# Minibinder substitutions against antibiotic biosynthesis monooxygenase

The target is a bacterial antibiotic biosynthesis monooxygenase.

Target sequence: MEREVIAIWKVRASETERVLGLLPALAAQTRGEEGNIFYSVYRSETDPNEFILHECYADEHAADAHRKSDHYQNIVVAEIIPHLESRTVTVVKKLL

Starting binder sequence: MTPSLKLVDEVVYFNRDGEPEEIIGILERMIRGFKRSNENTQEDRDAIEYARSLIREVEKLLQ

Predicted complex (target, then binder):
Amino acid sequence: MEREVIAIWKVRASETERVLGLLPALAAQTRGEEGNIFYSVYRSETDPNEFILHECYADEHAADAHRKSDHYQNIVVAEIIPHLESRTVTVVKKLL
Amino acid sequence: MTPSLKLVDEVVYFNRDGEPEEIIGILERMIRGFKRSNENTQEDRDAIEYARSLIREVEKLLQ
């Protein structure tokens, strides 16, 4: 079963420019994963420090491989998460 | 609980089924990130200490 995720990152204002600069490499490397179906990053038009990620992986194994990847560990875990104000991650199913 | 401590807990939770060594590596990466914070706040220092305490607990499982 596909694993579809919506994540919301609210970045500390002092870190937002640096985090924004990391997103192209993160997205490119995530899209290079065999099990990644899509990876889309959005920036809120009402809060410039807020980013929304919409991701889909072929199955739970592929989603787990994403979390274990060098780019996730070295970019998301090491360079992004410690600089967030908040993070939500929601596993979703498409209804319509 | 502060935002930074909640983030540590959340990351551990999402990786809770991983091997102990993987969890330690994740926590070490988070510590490096907190140390490189532009703000270098007490909250960042507390999150580092909390992550270190979790590493010690996981290390007990490896013996």

Every structure and binding effect described here is a computational prediction rather than a measurement.

## Glycine 33 to threonine, asparagine 38 to glutamine, glutamate 39 to arginine

Q: How does the starting binder fare with one substitution in helix 2 and two in the following loop?

A: Together they are predicted to weaken binding greatly. Originally, binder Gly33 makes a backbone hydrogen bond to target His83, while binder Asn38 and Glu39 hydrogen bond to the target's Ser14–Glu15 segment. The variant cannot be placed reliably, so its contacts are unknown and no single substitution can be blamed. The starting design remains the incumbent, the best so far.

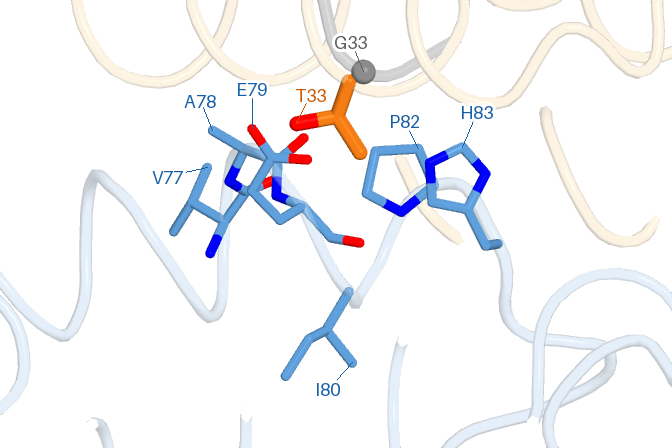
Glycine 33 to threonine is overlaid on the earlier pose near target Pro82 and His83, with the old residue gray, the new orange and the target blue. These views use one predicted model apiece and draw its polar contacts as dashes; some don't hold up in repeat predictions, and the text doesn't count them.

## Glycine 18 to aspartate

Q: What does an acidic side chain do in the binder's first loop?

A: It is predicted to boost binding substantially. Gly18 has no consistent partner, whereas Asp18 forms a salt bridge with target Lys68. Pairing opposite charges at a previously unused position probably explains the gain. This design becomes the incumbent.

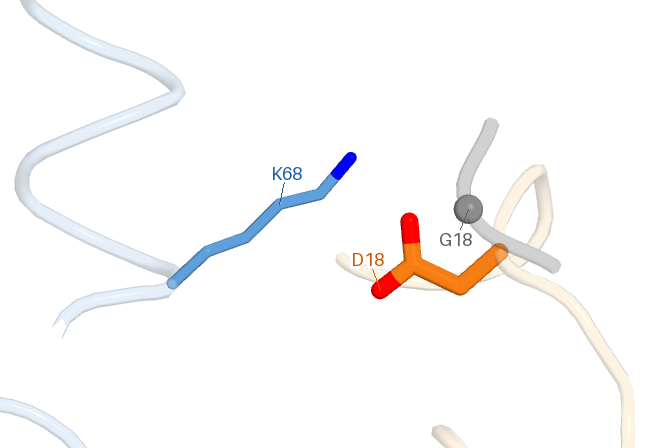
Glycine 18 to aspartate is shown with target Lys68.

## Leucine 7 to tyrosine, phenylalanine 34 to leucine, asparagine 38 to valine

Q: What happens when the binder's first two helices and second loop change together?

A: The combination is computed to be highly unfavorable. In the incumbent, Leu7 rests against target Ile81 and Leu84, Phe34 covers target Pro82, and Asn38 hydrogen bonds to target Ser14 and Glu15. No dependable pose emerges afterward. Reshaping the nonpolar contacts or removing the loop's amide could each be responsible. The incumbent stays.

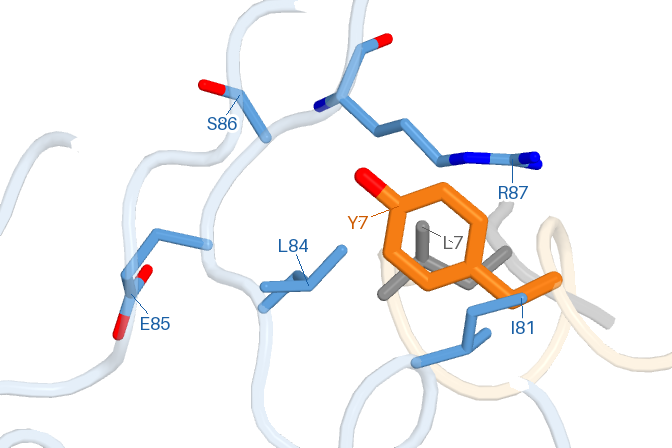
Leucine 7 to tyrosine appears beside target Ile81, Leu84 and Arg87.

## Proline 3 to lysine

Q: How does a positive charge near the start of binder helix 1 fare?

A: This design is predicted to diminish binding. Pro3 only grazes target Glu85. Lys3 lies more fully against it but also approaches target Arg12, and the incumbent's salt bridge from Glu10 to target Arg87 disappears. Repulsion from Arg12 may outweigh the added contact, and Pro3 is retained.

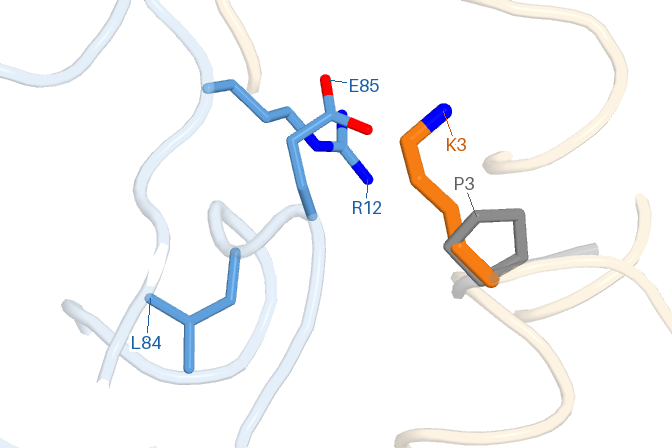
Proline 3 to lysine is shown with target Arg12, Leu84 and Glu85.

## Asparagine 15 to serine

Q: What follows from a smaller polar residue late in binder helix 1?

A: Serine is predicted to be tolerated, with binding about unchanged. Asn15 has no steady target contact, and Ser15 merely brushes target Arg67. Binder Asp18 gains a salt bridge to that arginine, without evident benefit. The substitution is not carried forward.

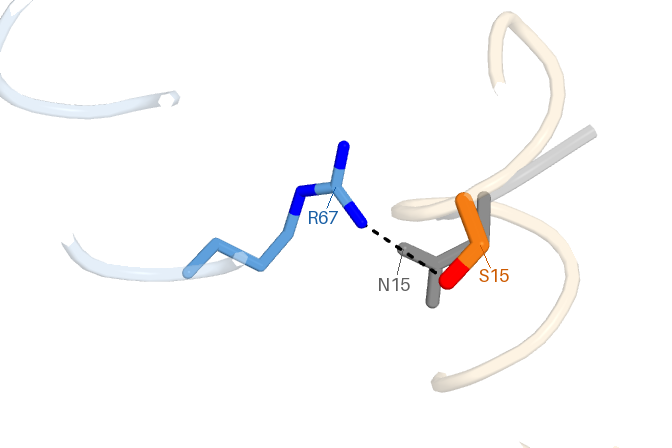
Asparagine 15 to serine appears beside target Arg67.

## Proline 3 to histidine, glutamate 10 to serine, asparagine 38 to phenylalanine

Q: How does the binder respond to two substitutions in helix 1 and an aromatic ring in its second loop?

A: The set is predicted to be severely damaging. The incumbent's Pro3 lightly touches target Glu85, its Glu10 pairs with target Arg87, and its Asn38 bonds to target Ser14 and Glu15. Serine lacks the charge and phenylalanine the amide, which may matter, but the new placement is too uncertain to tell. None is kept.

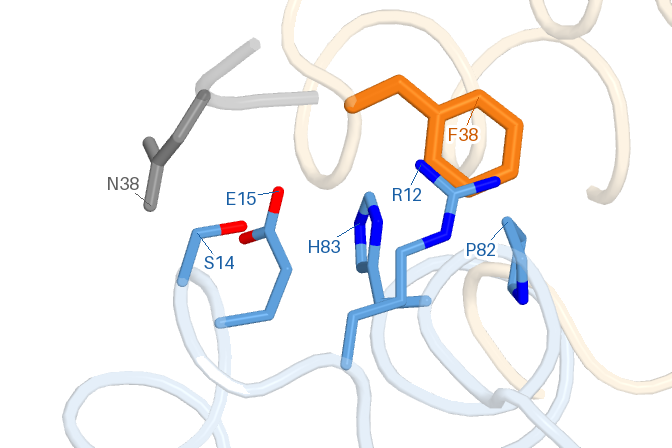
Asparagine 38 to phenylalanine is overlaid on the earlier pose near target Ser14 and Glu15.

## Valine 58 to alanine

Q: What is the effect of trimming a side chain in binder helix 3?

A: It is predicted to impair binding sharply. Neither residue steadily touches the target. Elsewhere, binder Glu39 gains a salt bridge to target Arg12, while binder Glu10 loses its bridge to target Arg87. That exchange does not explain so large a drop; valine may help support the binder's own fold. Val58 stays.

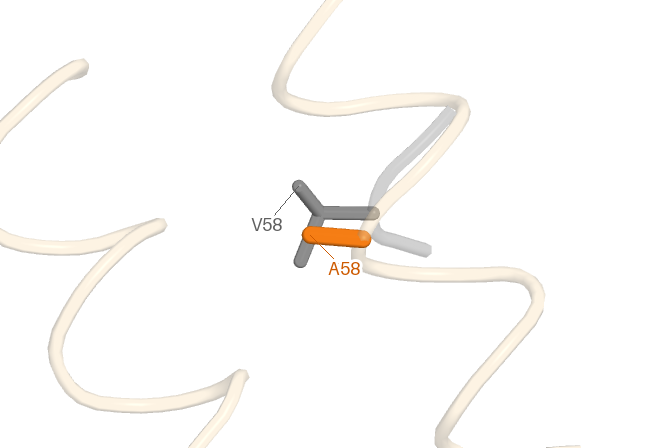
Valine 58 to alanine is shown with no target residue close enough to draw.

## Leucine 7 to valine, glutamate 10 to phenylalanine, arginine 29 to phenylalanine

Q: What do a shorter side chain and two new rings do on binder helices 1 and 2?

A: They are computed to be strongly unfavorable. Beforehand, binder Leu7 meets target Ile81 and Leu84, and binder Glu10 pairs with target Arg87. Binder Arg29 lies along target Gln73 and Ala78 and hydrogen bonds to target Asn74. Phenylalanine cannot reproduce those polar interactions, but with three substitutions and no trustworthy pose, the cause is unresolved. The incumbent holds.

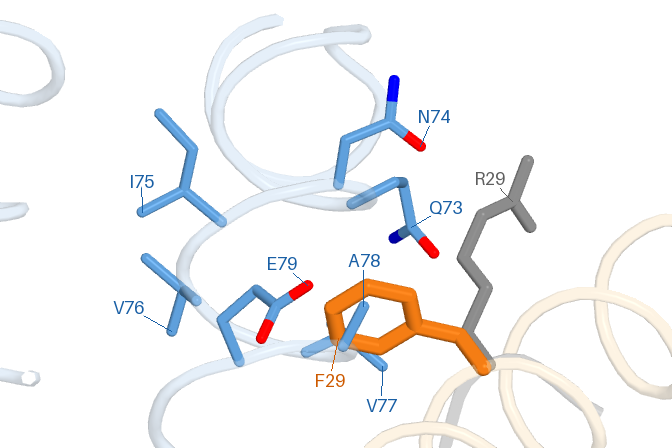
Arginine 29 to phenylalanine is overlaid on the earlier pose near target Gln73, Asn74 and Ala78.

## Phenylalanine 34 to methionine

Q: How does a flexible nonpolar chain compare with a ring in binder helix 2?

A: Methionine is predicted to weaken binding greatly. Phe34 sits against target Pro82, while the Met34 design has no convincing bound arrangement. Aromatic faces often stack well on proline, suggesting that shape matters here as well as hydrophobicity. Phe34 is retained.

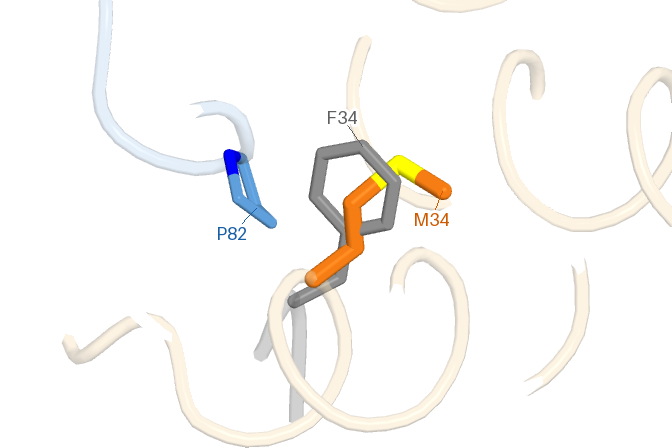
Phenylalanine 34 to methionine appears beside target Pro82.

## Glutamate 10 to glutamine

Q: What happens when an acid in binder helix 1 becomes an amide?

A: The substitution is predicted to improve binding. Glu10's salt bridge with target Arg87 gives way to packing and hydrogen bonds with the same residue, including its backbone. An amide can both donate and accept hydrogen bonds, which may suit this exposed strand better than a carboxylate. Gln10 joins the incumbent.

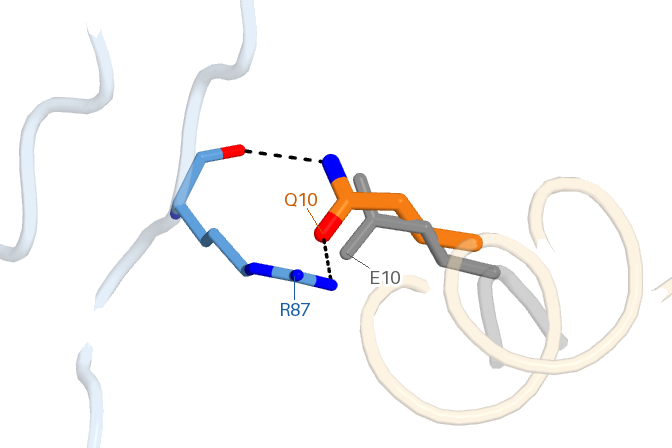
Glutamate 10 to glutamine is shown with target Arg87.

## Asparagine 38 to lysine

Q: How does a long, basic side chain fare in the binder's second loop?

A: Lysine is predicted to be advantageous. It keeps the backbone-mediated hydrogen bonds with target Ser14 and Glu15 and still lies against Glu15, although another hydrogen bond to Glu15 is lost. Positive charge near that glutamate might help, but no salt bridge appears, so the contacts leave the gain unexplained. Lys38 is carried forward.

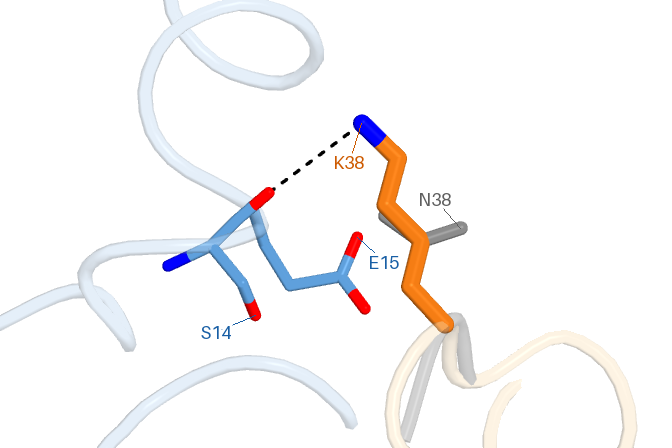
Asparagine 38 to lysine appears with target Ser14 and Glu15.

## Phenylalanine 14 to glutamate, asparagine 15 to serine, arginine 36 to asparagine

Q: What comes of changing two neighbors in binder helix 1 along with the end of helix 2?

A: This design is predicted to strengthen binding. Binder Phe14 leans on target Arg87 and Val89, whereas Glu14 forms a salt bridge with Arg87. Binder Ser15 turns a glancing contact with target Arg67 into a hydrogen bond, and binder Asp18 also pairs with Arg67. Binder position 36 trades a salt bridge with target Glu79 for a backbone hydrogen bond to target Arg18.

A more negative binder plausibly suits these target arginines, though the credit belongs to the set. All three substitutions enter the incumbent.

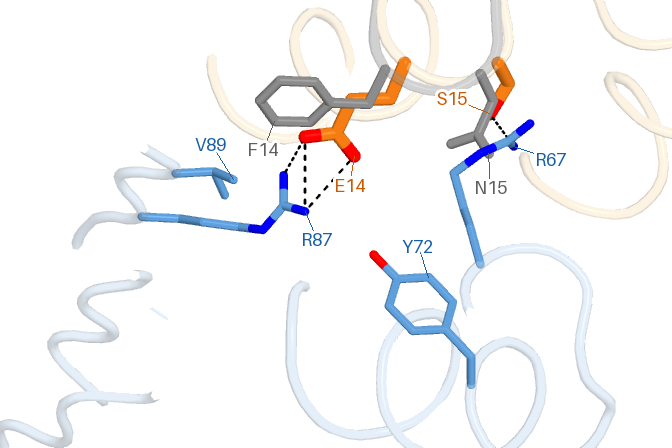
Phenylalanine 14 to glutamate and asparagine 15 to serine are shown with target Arg67, Tyr72, Arg87 and Val89.

## Serine 15 to asparagine

Q: What happens if binder position 15 alone reverts?

A: The reversal is predicted to be tolerated, with little change. The hydrogen bond to target Arg67 fades to a light touch, and binder Asp18 loses its bridge to Arg67. These contacts therefore seem dispensable, pointing to binder position 14, 36 or both for the preceding gain. The incumbent keeps Ser15.

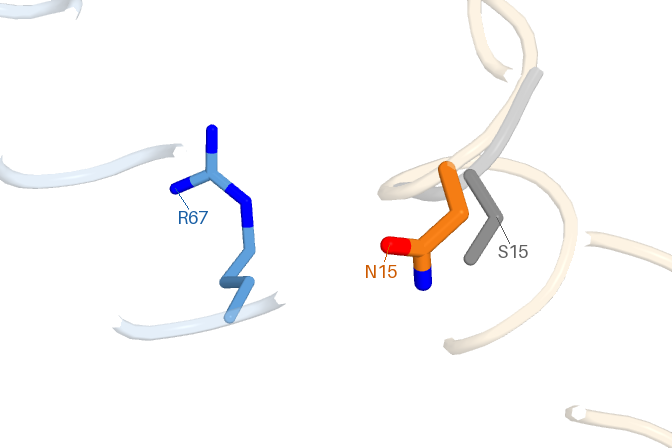
Serine 15 to asparagine appears beside target Arg67.

## Phenylalanine 34 to aspartate

Q: How does a short acid fare at this position in binder helix 2?

A: Aspartate is predicted to diminish binding drastically. It scarcely reaches target Pro82, which phenylalanine covers. Binder Leu7 also loses contact with target Ile81, and binder Ser15 and Asp18 lose their links to target Arg67. These distant losses suggest that the ring helps seat the whole binder. Phe34 stays.

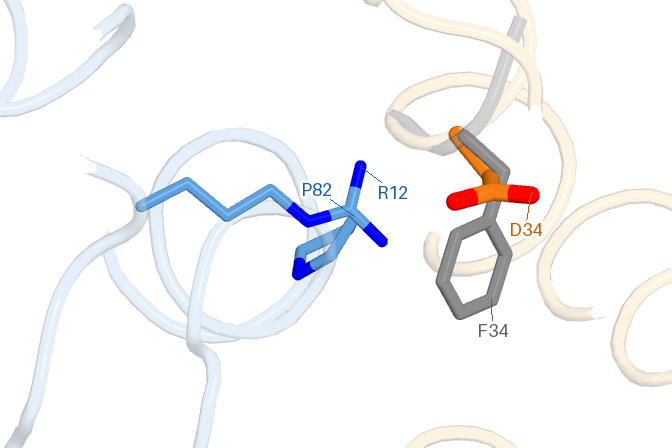
Phenylalanine 34 to aspartate is shown with target Arg12 and Pro82.

## Glutamate 14 to aspartate

Q: What does shortening this acid in binder helix 1 do?

A: The effect on binding is computed to be about neutral. Asp14 preserves the salt bridge with target Arg87 and adds a backbone hydrogen bond to target Arg67, while binder Ile26 settles against target Gln73. Either acid apparently serves, and the incumbent retains Glu14.

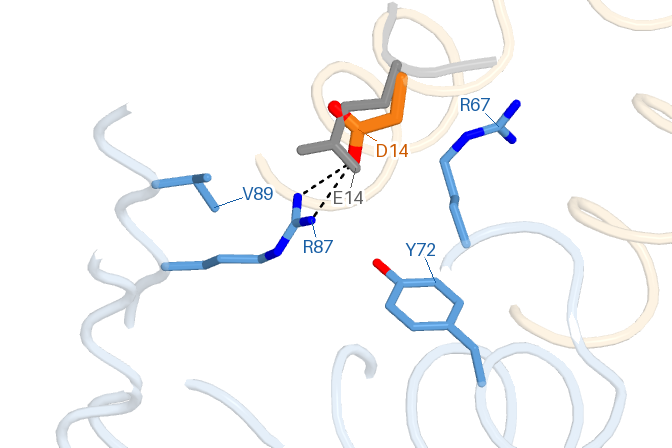
Glutamate 14 to aspartate appears with target Arg67, Tyr72, Arg87 and Val89.

## Glutamine 10 to lysine, glycine 33 to methionine, lysine 38 to histidine

Q: How do these substitutions in the binder's first two helices and second loop fare together?

A: They are predicted to impair binding severely. In the incumbent, Gln10, Gly33 and Lys38 make backbone-mediated hydrogen bonds with target Arg87, His83 and Glu15, respectively. The variant's placement is uncertain. Lys10 might repel Arg87, and Met33 might crowd a close approach, but neither effect is isolated. The incumbent is unchanged.

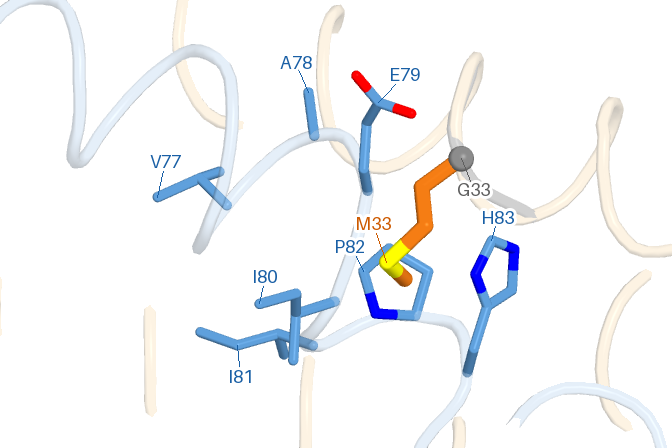
Glycine 33 to methionine is overlaid on the earlier pose near target Ala78, Pro82 and His83.

## Methionine 30 to glutamate

Q: What follows when a nonpolar residue in binder helix 2 becomes charged?

A: The substitution is predicted to be highly damaging. Met30 lightly contacts target Val77, Ile81 and Pro82, and the Glu30 design yields no reliable pose. Burying a charge beside this nonpolar patch is probably costly and could also disturb the binder's core. Met30 remains.

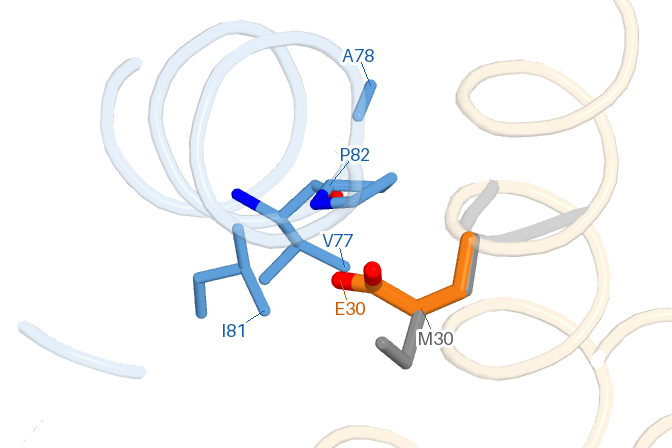
Methionine 30 to glutamate is overlaid on the earlier pose near target Val77, Ile81 and Pro82.

## The best design and what the predictions favor

The best design carries glutamate 10 to glutamine, phenylalanine 14 to glutamate, asparagine 15 to serine, glycine 18 to aspartate, arginine 36 to asparagine and asparagine 38 to lysine. Together they are predicted to strengthen binding greatly over the start, with a confidently modelled interface.

Final binder sequence: MTPSLKLVDQVVYESRDDEPEEIIGILERMIRGFKNSKENTQEDRDAIEYARSLIREVEKLLQ

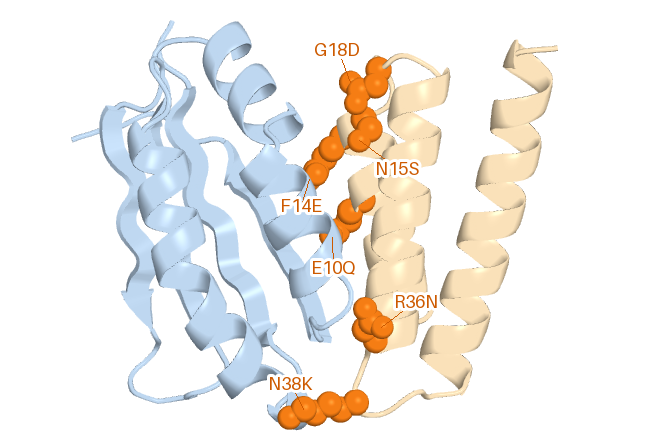
The final complex shows the target in pale blue and the binder in pale orange, with side chains that differ from the start as orange spheres.

The predictions favor a nonpolar center: binder Phe34 on target Pro82, binder Leu7 and Val11 against target Ile81, and binder Met30 alongside. The evidence is clearest for the aromatic ring at position 34, where both methionine and aspartate fare far worse.

Around that center, they favor polar partners for the target's basic residues. Binder Asp18, facing target Lys68, gives the largest predicted gain. Target Arg87 is well served by an amide at binder position 10 and accommodates either acid at 14. Lysine is preferred to asparagine at binder position 38, while 15 accepts serine or asparagine.

The favored design also places binder Ser4 and Asp44 at target Arg12, binder Arg29 at target Gln73, binder Gly33 at target His83, binder Asn36 at target Arg18 and binder Glu39 at target Ser14, although none is tested alone.

Within the binder, the predictions argue against acids at 30 or 34, lysine at 3, and trimming Val58 to alanine, even though it lies away from the interface. Enlarging Gly33 also looks risky, but that evidence comes only from combined substitutions.